Biochemist: The surface this antibody Fv covers is a patch of helices and the N-terminal stretch of an AlpA family transcriptional regulator from Pseudovibrio denitrificans.

Target: MARMNDSDKVGTILLTLTELSEMMKLSFSRLWKLRKDCDKNGFPKPIRIHDGARGLRWRLDEVEIWMESRRTTSGI

Starting Fv: VH: EVQLVESGGGLVQPGGSLRLSCAASGYNFLMYAINWVRQAPGKGLEWMGWIHSFLGLPIYADSVKGRFTFSLDTSKSTAYLQMNSLRAEDTAVYYCARSLVSLPIDYWGQGTLVTVSS VL: DIQMTQSPSSLSASVGDRVTITCKASQNINNYLAWYQQKPGKAPKALIYSASKLESGVPYRFSGSGSGTDFTLTISSLQPEDFATYYCQQRYSSPSTFGQGTKVEIK

A model of the two together, with the target as the first chain:
Amino acid sequence: MARMNDSDKVGTILLTLTELSEMMKLSFSRLWKLRKDCDKNGFPKPIRIHDGARGLRWRLDEVEIWMESRRTTSGI
Amino acid sequence: EVQLVESGGGLVQPGGSLRLSCAASGYNFLMYAINWVRQAPGKGLEWMGWIHSFLGLPIYADSVKGRFTFSLDTSKSTAYLQMNSLRAEDTAVYYCARSLVSLPIDYWGQGTLVTVSS
Amino acid sequence: DIQMTQSPSSLSASVGDRVTITCKASQNINNYLAWYQQKPGKAPKALIYSASKLESGVPYRFSGSGSGTDFTLTISSLQPEDFATYYCQQRYSSPSTFGQGTKVEIK
């Protein structure tokens, strides 16, 4: 995997479902549930780069922003 | 409880080598890149590059490319900075710091001083 | 490489003053701009991400604005603990780069 090495721009990094699962330490079934319920939970919608389920990709920057948005302010 | 602890700094002669360690704890090590940032005495911050265990080969700033190597031991949640062919201008405090890929550094180590002097 | 230029390089201010620091990027970086605070002898601390969003635990007197190439950090009412050096950083493209820093000193 050489995405970070060859990119001039961080926002162009795309993840497959497998990569997302490994990075986030979430099962495929949990990720599919996040995707299914994305209108409620705000999880980013995937990009389809070719037909079929294996053509789905997620923008890393959108996933990261989504994760950041779910933090609570601890200092209150 | 996120912590990054640098170690391995010290005095080294020009042309010498030194390896720094960055022990990370309190978070999912795989989610975050480890950035290396240095600061020469009385100077500003210089981004040296980063490494992410999951998303490919390390990225180096031009100033250190070819002389410095980043590596990880994910089983120990530890990053390493191998410095070779050291020069006087490499004298600095060296920080390891975590970030998500598209977001800023949110936690920094305390820094470790490397002095390159005859 | 994208160069980040901060203004001013230093300033003197009194407690209670409104302080404004600017950062200019040599190319469009959208909103991939962060601000950090560094006190002598300590590691930097993140203040602002995505140009305008406050990091957790950062006082509301800090704010960030801008997009594209022109960015501003504002401290609405300077406190004694805010005397420090401030850095911007672009994280839009590799290599990531810091501004040269702005030192905020007691008048």

Structural biologist: Every structure and binding effect here is predicted rather than measured. Numbering is sequential along each chain; HC and LC mark the antibody's heavy and light chains, and unmarked residues are the target's.

Biochemist: The first step takes HC asparagine 28 to aspartate and LC tyrosine 92 to leucine. The asparagine hydrogen-bonds to Met23 and Lys25; the tyrosine contacts Lys9 and Val10. Briefly, the effect on binding?

Structural biologist: Essentially none is predicted, so the start remains the running best. HC Asp28 loses both hydrogen bonds. LC Leu92 keeps its contacts, including a backbone bond to Val10 that needs no aromatic ring.

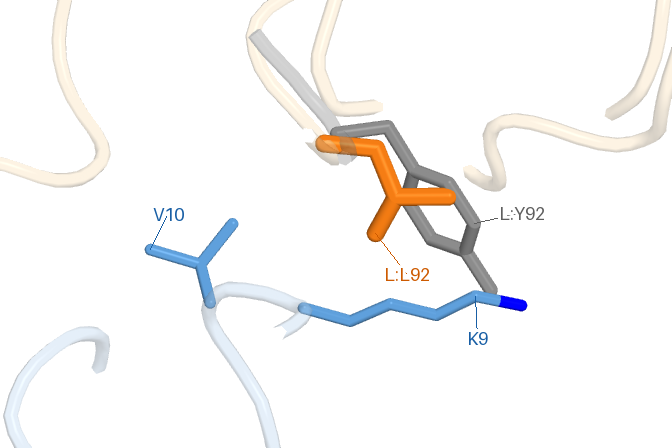
LC tyrosine 92 to leucine beside Lys9 and Val10, with the old side chain gray, the new orange and the target blue. Each close-up shows one of several predicted models, with close polar atoms joined by dashes; the text counts only contacts that most of the models share.

Biochemist: HC Val101 contacts Val10, Leu60 and Glu64, HC Pro104 has no steady partner, and LC Ser93 grazes Asp8. Does changing that valine to proline, proline to alanine and serine to leucine do anything?

Structural biologist: Yes, it weakens predicted binding, and no reliable placement emerges. Proline lacks an amide hydrogen, so it may break the backbone bond to Glu64.

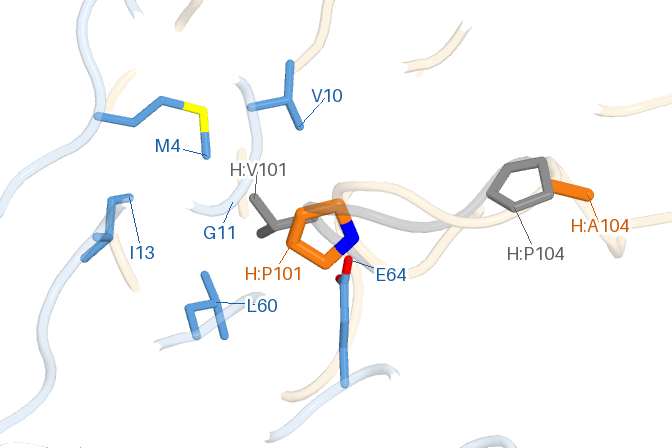
HC valine 101 to proline and proline 104 to alanine, near Val10, Leu60 and Glu64.

Biochemist: What do HC methionine 31 to leucine and LC tyrosine 92 to phenylalanine do to affinity? The methionine lies against Met23, Met24 and Met67, the tyrosine against Lys9.

Structural biologist: They leave predicted affinity about level and aren't kept. HC Leu31 retains Met23 and Met67, and LC Phe92 retains Lys9, suggesting similar hydrophobic shapes suffice.

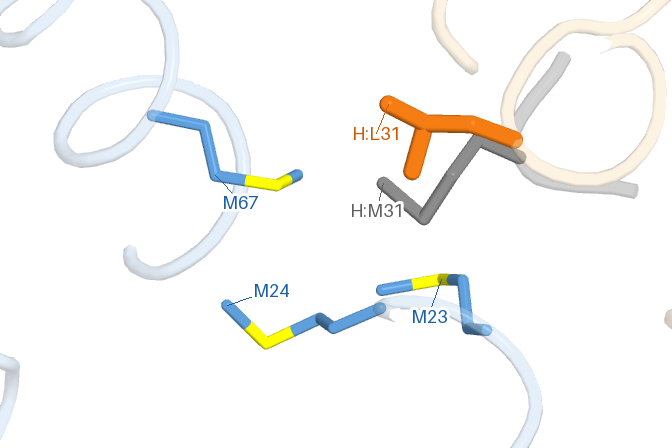
HC methionine 31 to leucine among Met23, Met24 and Met67.

Biochemist: HC leucine 100 to phenylalanine, valine 101 to proline and serine 102 to proline all replace residues touching Glu64. And binding?

Structural biologist: Severely impaired in the model, with no dependable pose. Prolines probably cannot reproduce the loop's hydrogen bonds to that carboxylate.

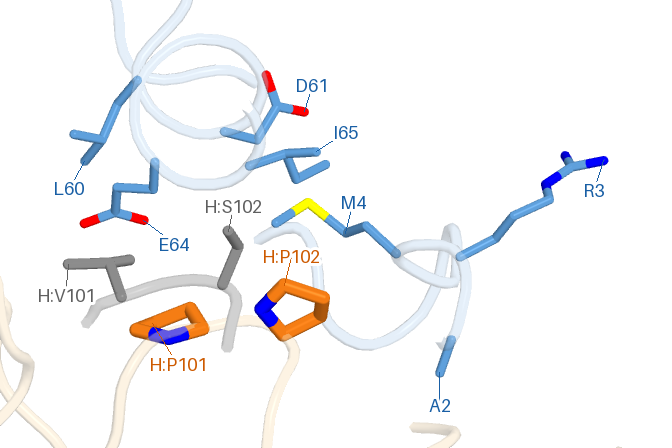
HC valine 101 and serine 102, each to proline, near Asp61 and Glu64.

Biochemist: Do HC leucine 30 to tyrosine and serine 102 to arginine change anything? The leucine rests on Lys25; the serine meets Val10, Asp61 and Glu64.

Structural biologist: Yes, computed binding weakens, and the placement is uncertain. Arginine may be too bulky despite its acidic neighbours, though the tyrosine could contribute.

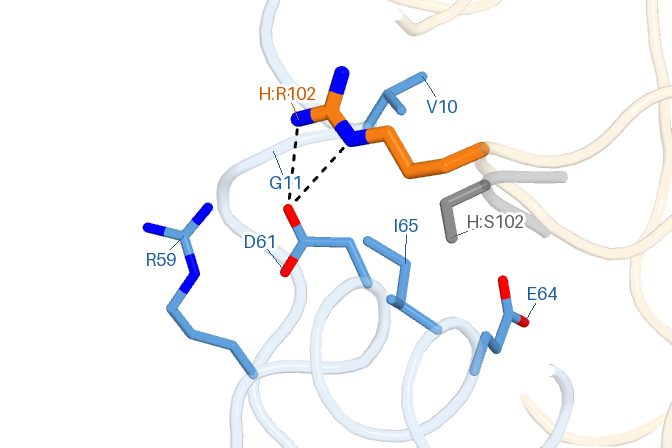
HC serine 102 to arginine near Val10, Asp61 and Glu64.

Biochemist: What happens to affinity with HC asparagine 28 to lysine, beside Met23 and Lys25, and LC serine 56 to glutamate, which replaces a glancing contact with Thr73?

Structural biologist: The prediction hardly moves, so neither stays. Neither new residue holds the target, suggesting both positions are peripheral.

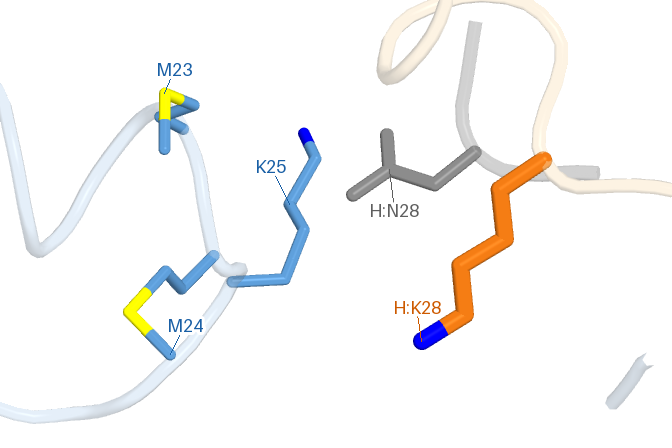
HC asparagine 28 to lysine near Met23 and Lys25.

Biochemist: HC leucine 30 to valine shortens the side chain on Lys25, and HC proline 58 to threonine replaces one without steady contacts. The effect on binding?

Structural biologist: A predicted improvement, making this the running best. Neither new residue engages the target, although HC Leu55 gains Arg3 and LC Tyr32 settles against Asp61. The contacts don't clearly explain the gain.

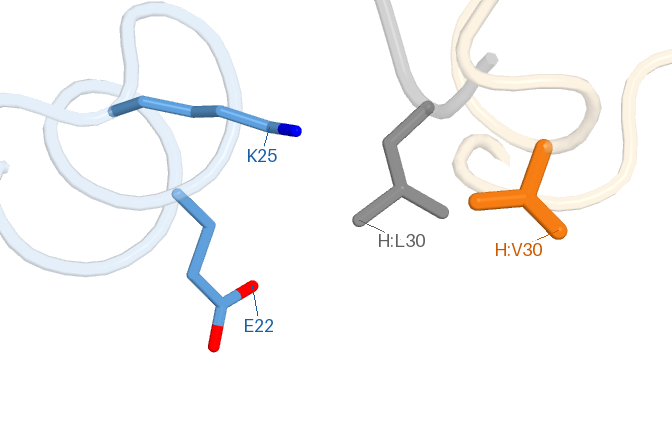
HC leucine 30 to valine near Glu22 and Lys25.

Biochemist: Next come HC valine 30 back to leucine, HC phenylalanine 54 to leucine and LC serine 93 to tyrosine. The phenylalanine covers Glu19 and Glu22; the serine now bonds to Asp8's backbone. Any difference?

Structural biologist: Yes, modelled binding strengthens, and all three carry forward. The pose shifts: HC Leu30 brushes Met23, HC Leu54 adds Met23 to its partners, and LC Tyr93 spreads over Met4, Asp8 and Lys9. Broader packing plausibly helps, but no mutation is isolated.

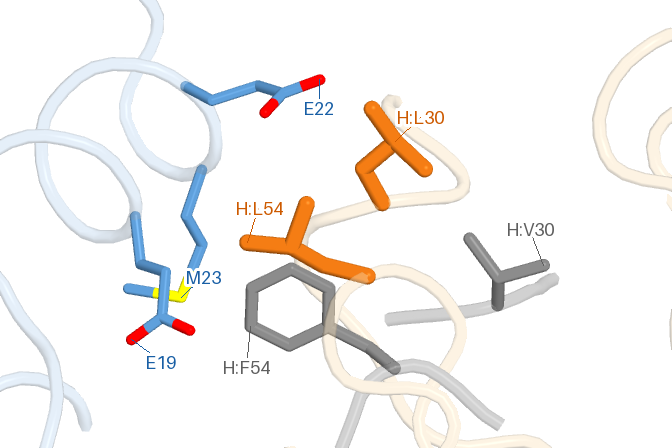
HC phenylalanine 54 and valine 30, each to leucine, beside Glu19, Glu22 and Met23.

Biochemist: From those contacts, what do HC leucine 54 to phenylalanine and LC tyrosine 93 to asparagine do to affinity, together with the unengaged HC proline 104 to tyrosine?

Structural biologist: They sharply reduce predicted affinity. In a shifted pose, HC Phe54 keeps the same partners and HC Tyr104 bonds to Glu68, but LC Asn93 only skims Asp8 and Lys9. Losing that aromatic packing may be costly.

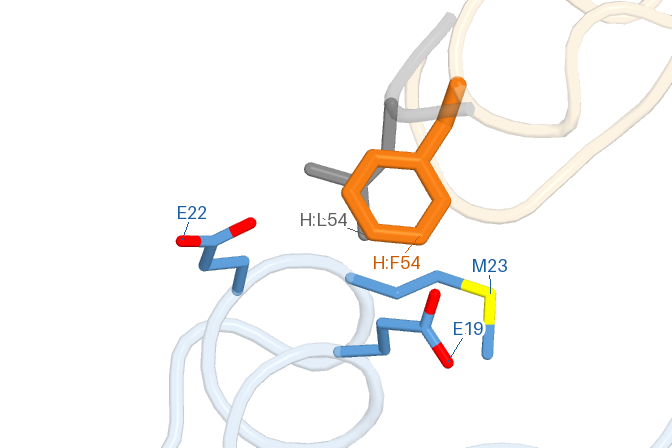
HC leucine 54 to phenylalanine beside Glu19, Glu22 and Met23.

Biochemist: Now HC proline 104 to tyrosine comes with LC proline 95 to tyrosine, where the proline just reaches Met4. And binding?

Structural biologist: Improved, by prediction; both join the running best. HC Tyr104 lies against Glu68 and hydrogen-bonds to it, HC Asp106 regains a salt bridge with Arg71, and LC Tyr95 merely grazes Met4. A hydroxyl suits a carboxylate, so HC Tyr104 is the likelier contributor, though that is unproven.

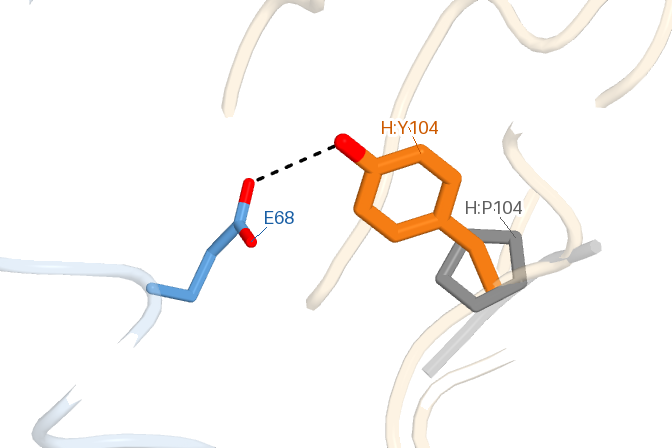
HC proline 104 to tyrosine beside Glu68.

Biochemist: Do HC tyrosine 104 to histidine, at Glu68, and LC tyrosine 92 to tryptophan, at Lys9 and Val10, matter at all?

Structural biologist: Not really; the step is predicted neutral and isn't kept. Hydrogen bonds to Glu68 and Lys9 go, but LC Tyr49 gains one to Glu68, perhaps compensating. LC Trp92 preserves the packing and backbone bond.

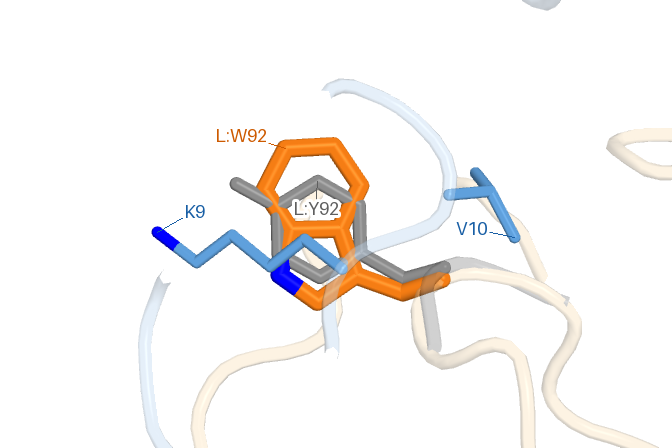
LC tyrosine 92 to tryptophan beside Lys9 and Val10.

Biochemist: How does affinity respond to HC leucine 30 to arginine, HC serine 102 to asparagine and LC serine 94 to threonine? The originals respectively brush Glu22 and Met23, hold Asp61 and Glu64, and bond to Asp8's backbone.

Structural biologist: Computed affinity falls steeply, although HC Arg30 forms a salt bridge with Glu22 and the other two add contacts. HC Asn102 loses serine's side-chain bond to Glu64, which may outweigh those gains.

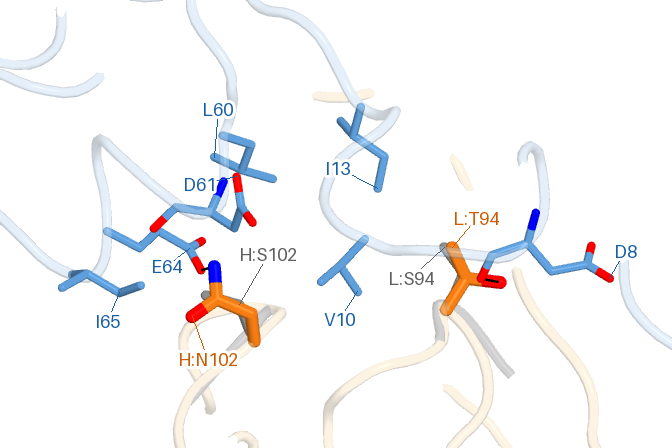
HC serine 102 to asparagine and LC serine 94 to threonine, near Asp8, Asp61 and Glu64.

Biochemist: Take LC tyrosine 49 to aspartate and glutamate 55 to aspartate. The tyrosine leans on Glu68, and the glutamate puts a like charge nearby. The effect on binding?

Structural biologist: Greatly impaired, in the prediction. Neither aspartate holds the target, HC Tyr104 loses its hydrogen bond, and HC Leu103 leaves Glu64 and Ile65. The framework ring probably supports this whole patch.

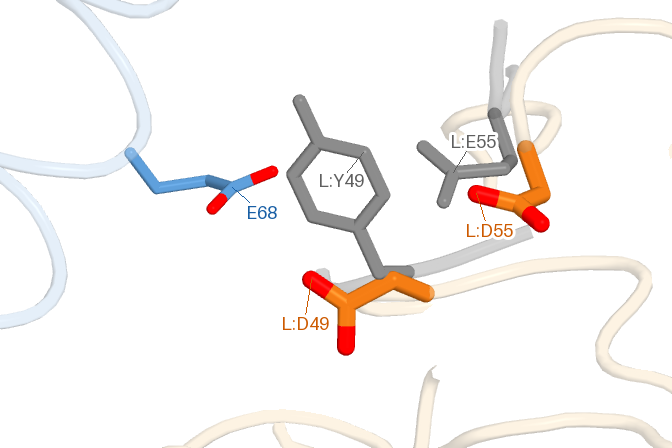
LC tyrosine 49 and glutamate 55, each to aspartate, near Glu68.

Biochemist: Do LC tyrosine 32 to methionine and tyrosine 92 to tryptophan alter binding? Both originals contact Val10, and they hydrogen-bond to Asp61 and Lys9 respectively.

Structural biologist: Yes, predicted binding is far weaker. The pose moves and both positions disengage. Since that tryptophan is tolerated earlier, I suspect the loss of LC Tyr32's ring and hydroxyl.

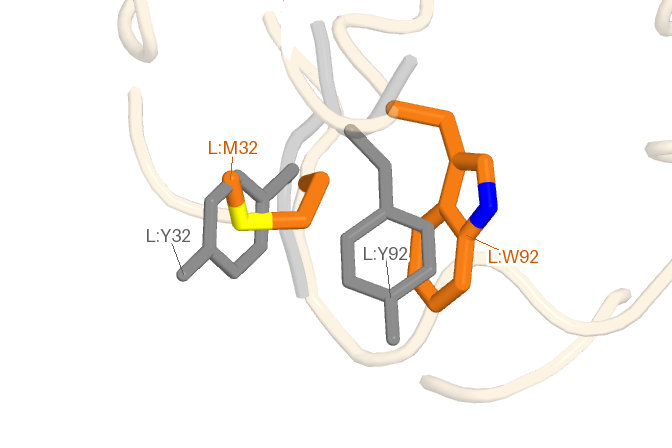
LC tyrosine 32 to methionine and tyrosine 92 to tryptophan, with the old binder overlaid on the new.

Biochemist: What do HC asparagine 28 to serine, leucine 30 to lysine and leucine 100 to lysine do to affinity? The first two sit by Met23, the third against Glu64.

Structural biologist: They greatly reduce expected affinity, leaving no trustworthy pose. HC positions 28 and 30 tolerate some changes, so burying a charge at 100 is a plausible cause.

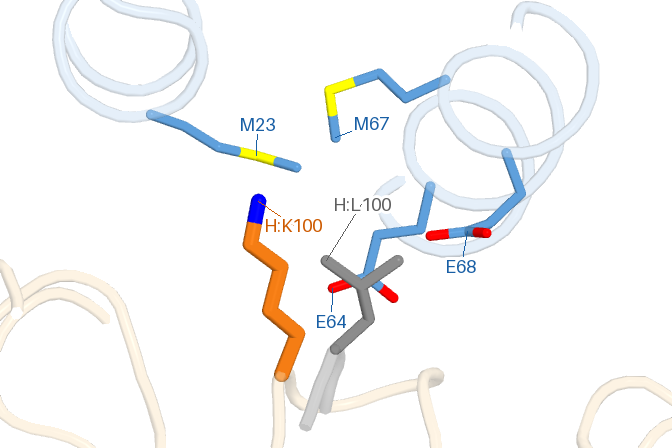
HC leucine 100 to lysine near Met23, Glu64, Met67 and Glu68.

Biochemist: Consider HC leucine 55 to lysine, HC valine 101 to tyrosine and LC serine 56 to arginine. The leucine touches Leu15 and Glu19, the valine Val10, Leu60 and Glu64, the serine nothing steadily. And binding?

Structural biologist: Badly impaired in the model, without a credible placement. Tyrosine may overfill the valine's niche, and lysine may suit Leu15 poorly.

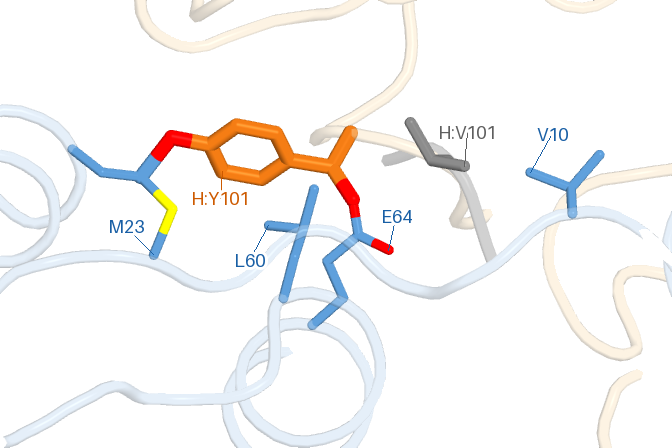
HC valine 101 to tyrosine near Val10, Leu60 and Glu64.

Biochemist: Which design comes out best overall?

Structural biologist: The one carrying HC Leu54, Thr58 and Tyr104 with LC Tyr93 and Tyr95. It is predicted to bind far better than the start, through a confidently modelled interface.

Final Fv: VH: EVQLVESGGGLVQPGGSLRLSCAASGYNFLMYAINWVRQAPGKGLEWMGWIHSLLGLTIYADSVKGRFTFSLDTSKSTAYLQMNSLRAEDTAVYYCARSLVSLYIDYWGQGTLVTVSS VL: DIQMTQSPSSLSASVGDRVTITCKASQNINNYLAWYQQKPGKAPKALIYSASKLESGVPYRFSGSGSGTDFTLTISSLQPEDFATYYCQQRYYSYSTFGQGTKVEIK

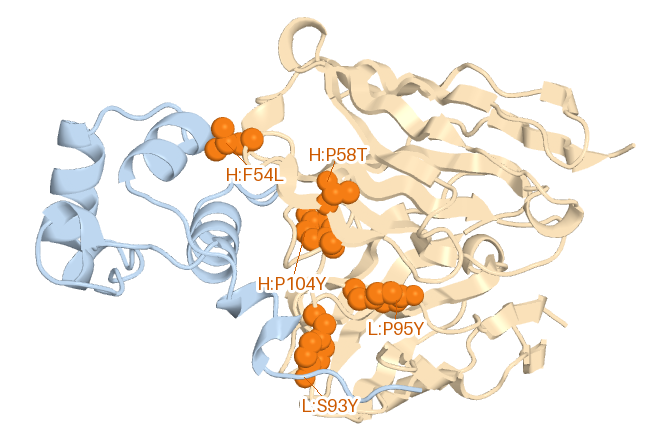
The final complex, target pale blue and binder pale orange, with side chains that differ from the start as orange spheres.

Biochemist: So what does this target want from a binder?

Structural biologist: The predictions favor an intact HC loop at Glu64: leucines at 100 and 103, a compact valine at 101 against Val10 and Leu60, and a small hydrogen-bonding serine at 102. Around it they favor tyrosines, with HC 104 and LC 49 at Glu68, LC 32 at Asp61, and LC 93 over the N-terminal stretch. Leucines at HC 54 and 55 cover the Glu19 region, while LC 92 bonds through its backbone and accepts several large hydrophobic side chains.

They disfavor proline or larger residues at HC 100 to 102, and giving up the LC tyrosines at 32, 49 or 93, although grouped mutations leave individual blame uncertain. Acidic as this surface is, no step adding lysine or arginine improves predicted binding.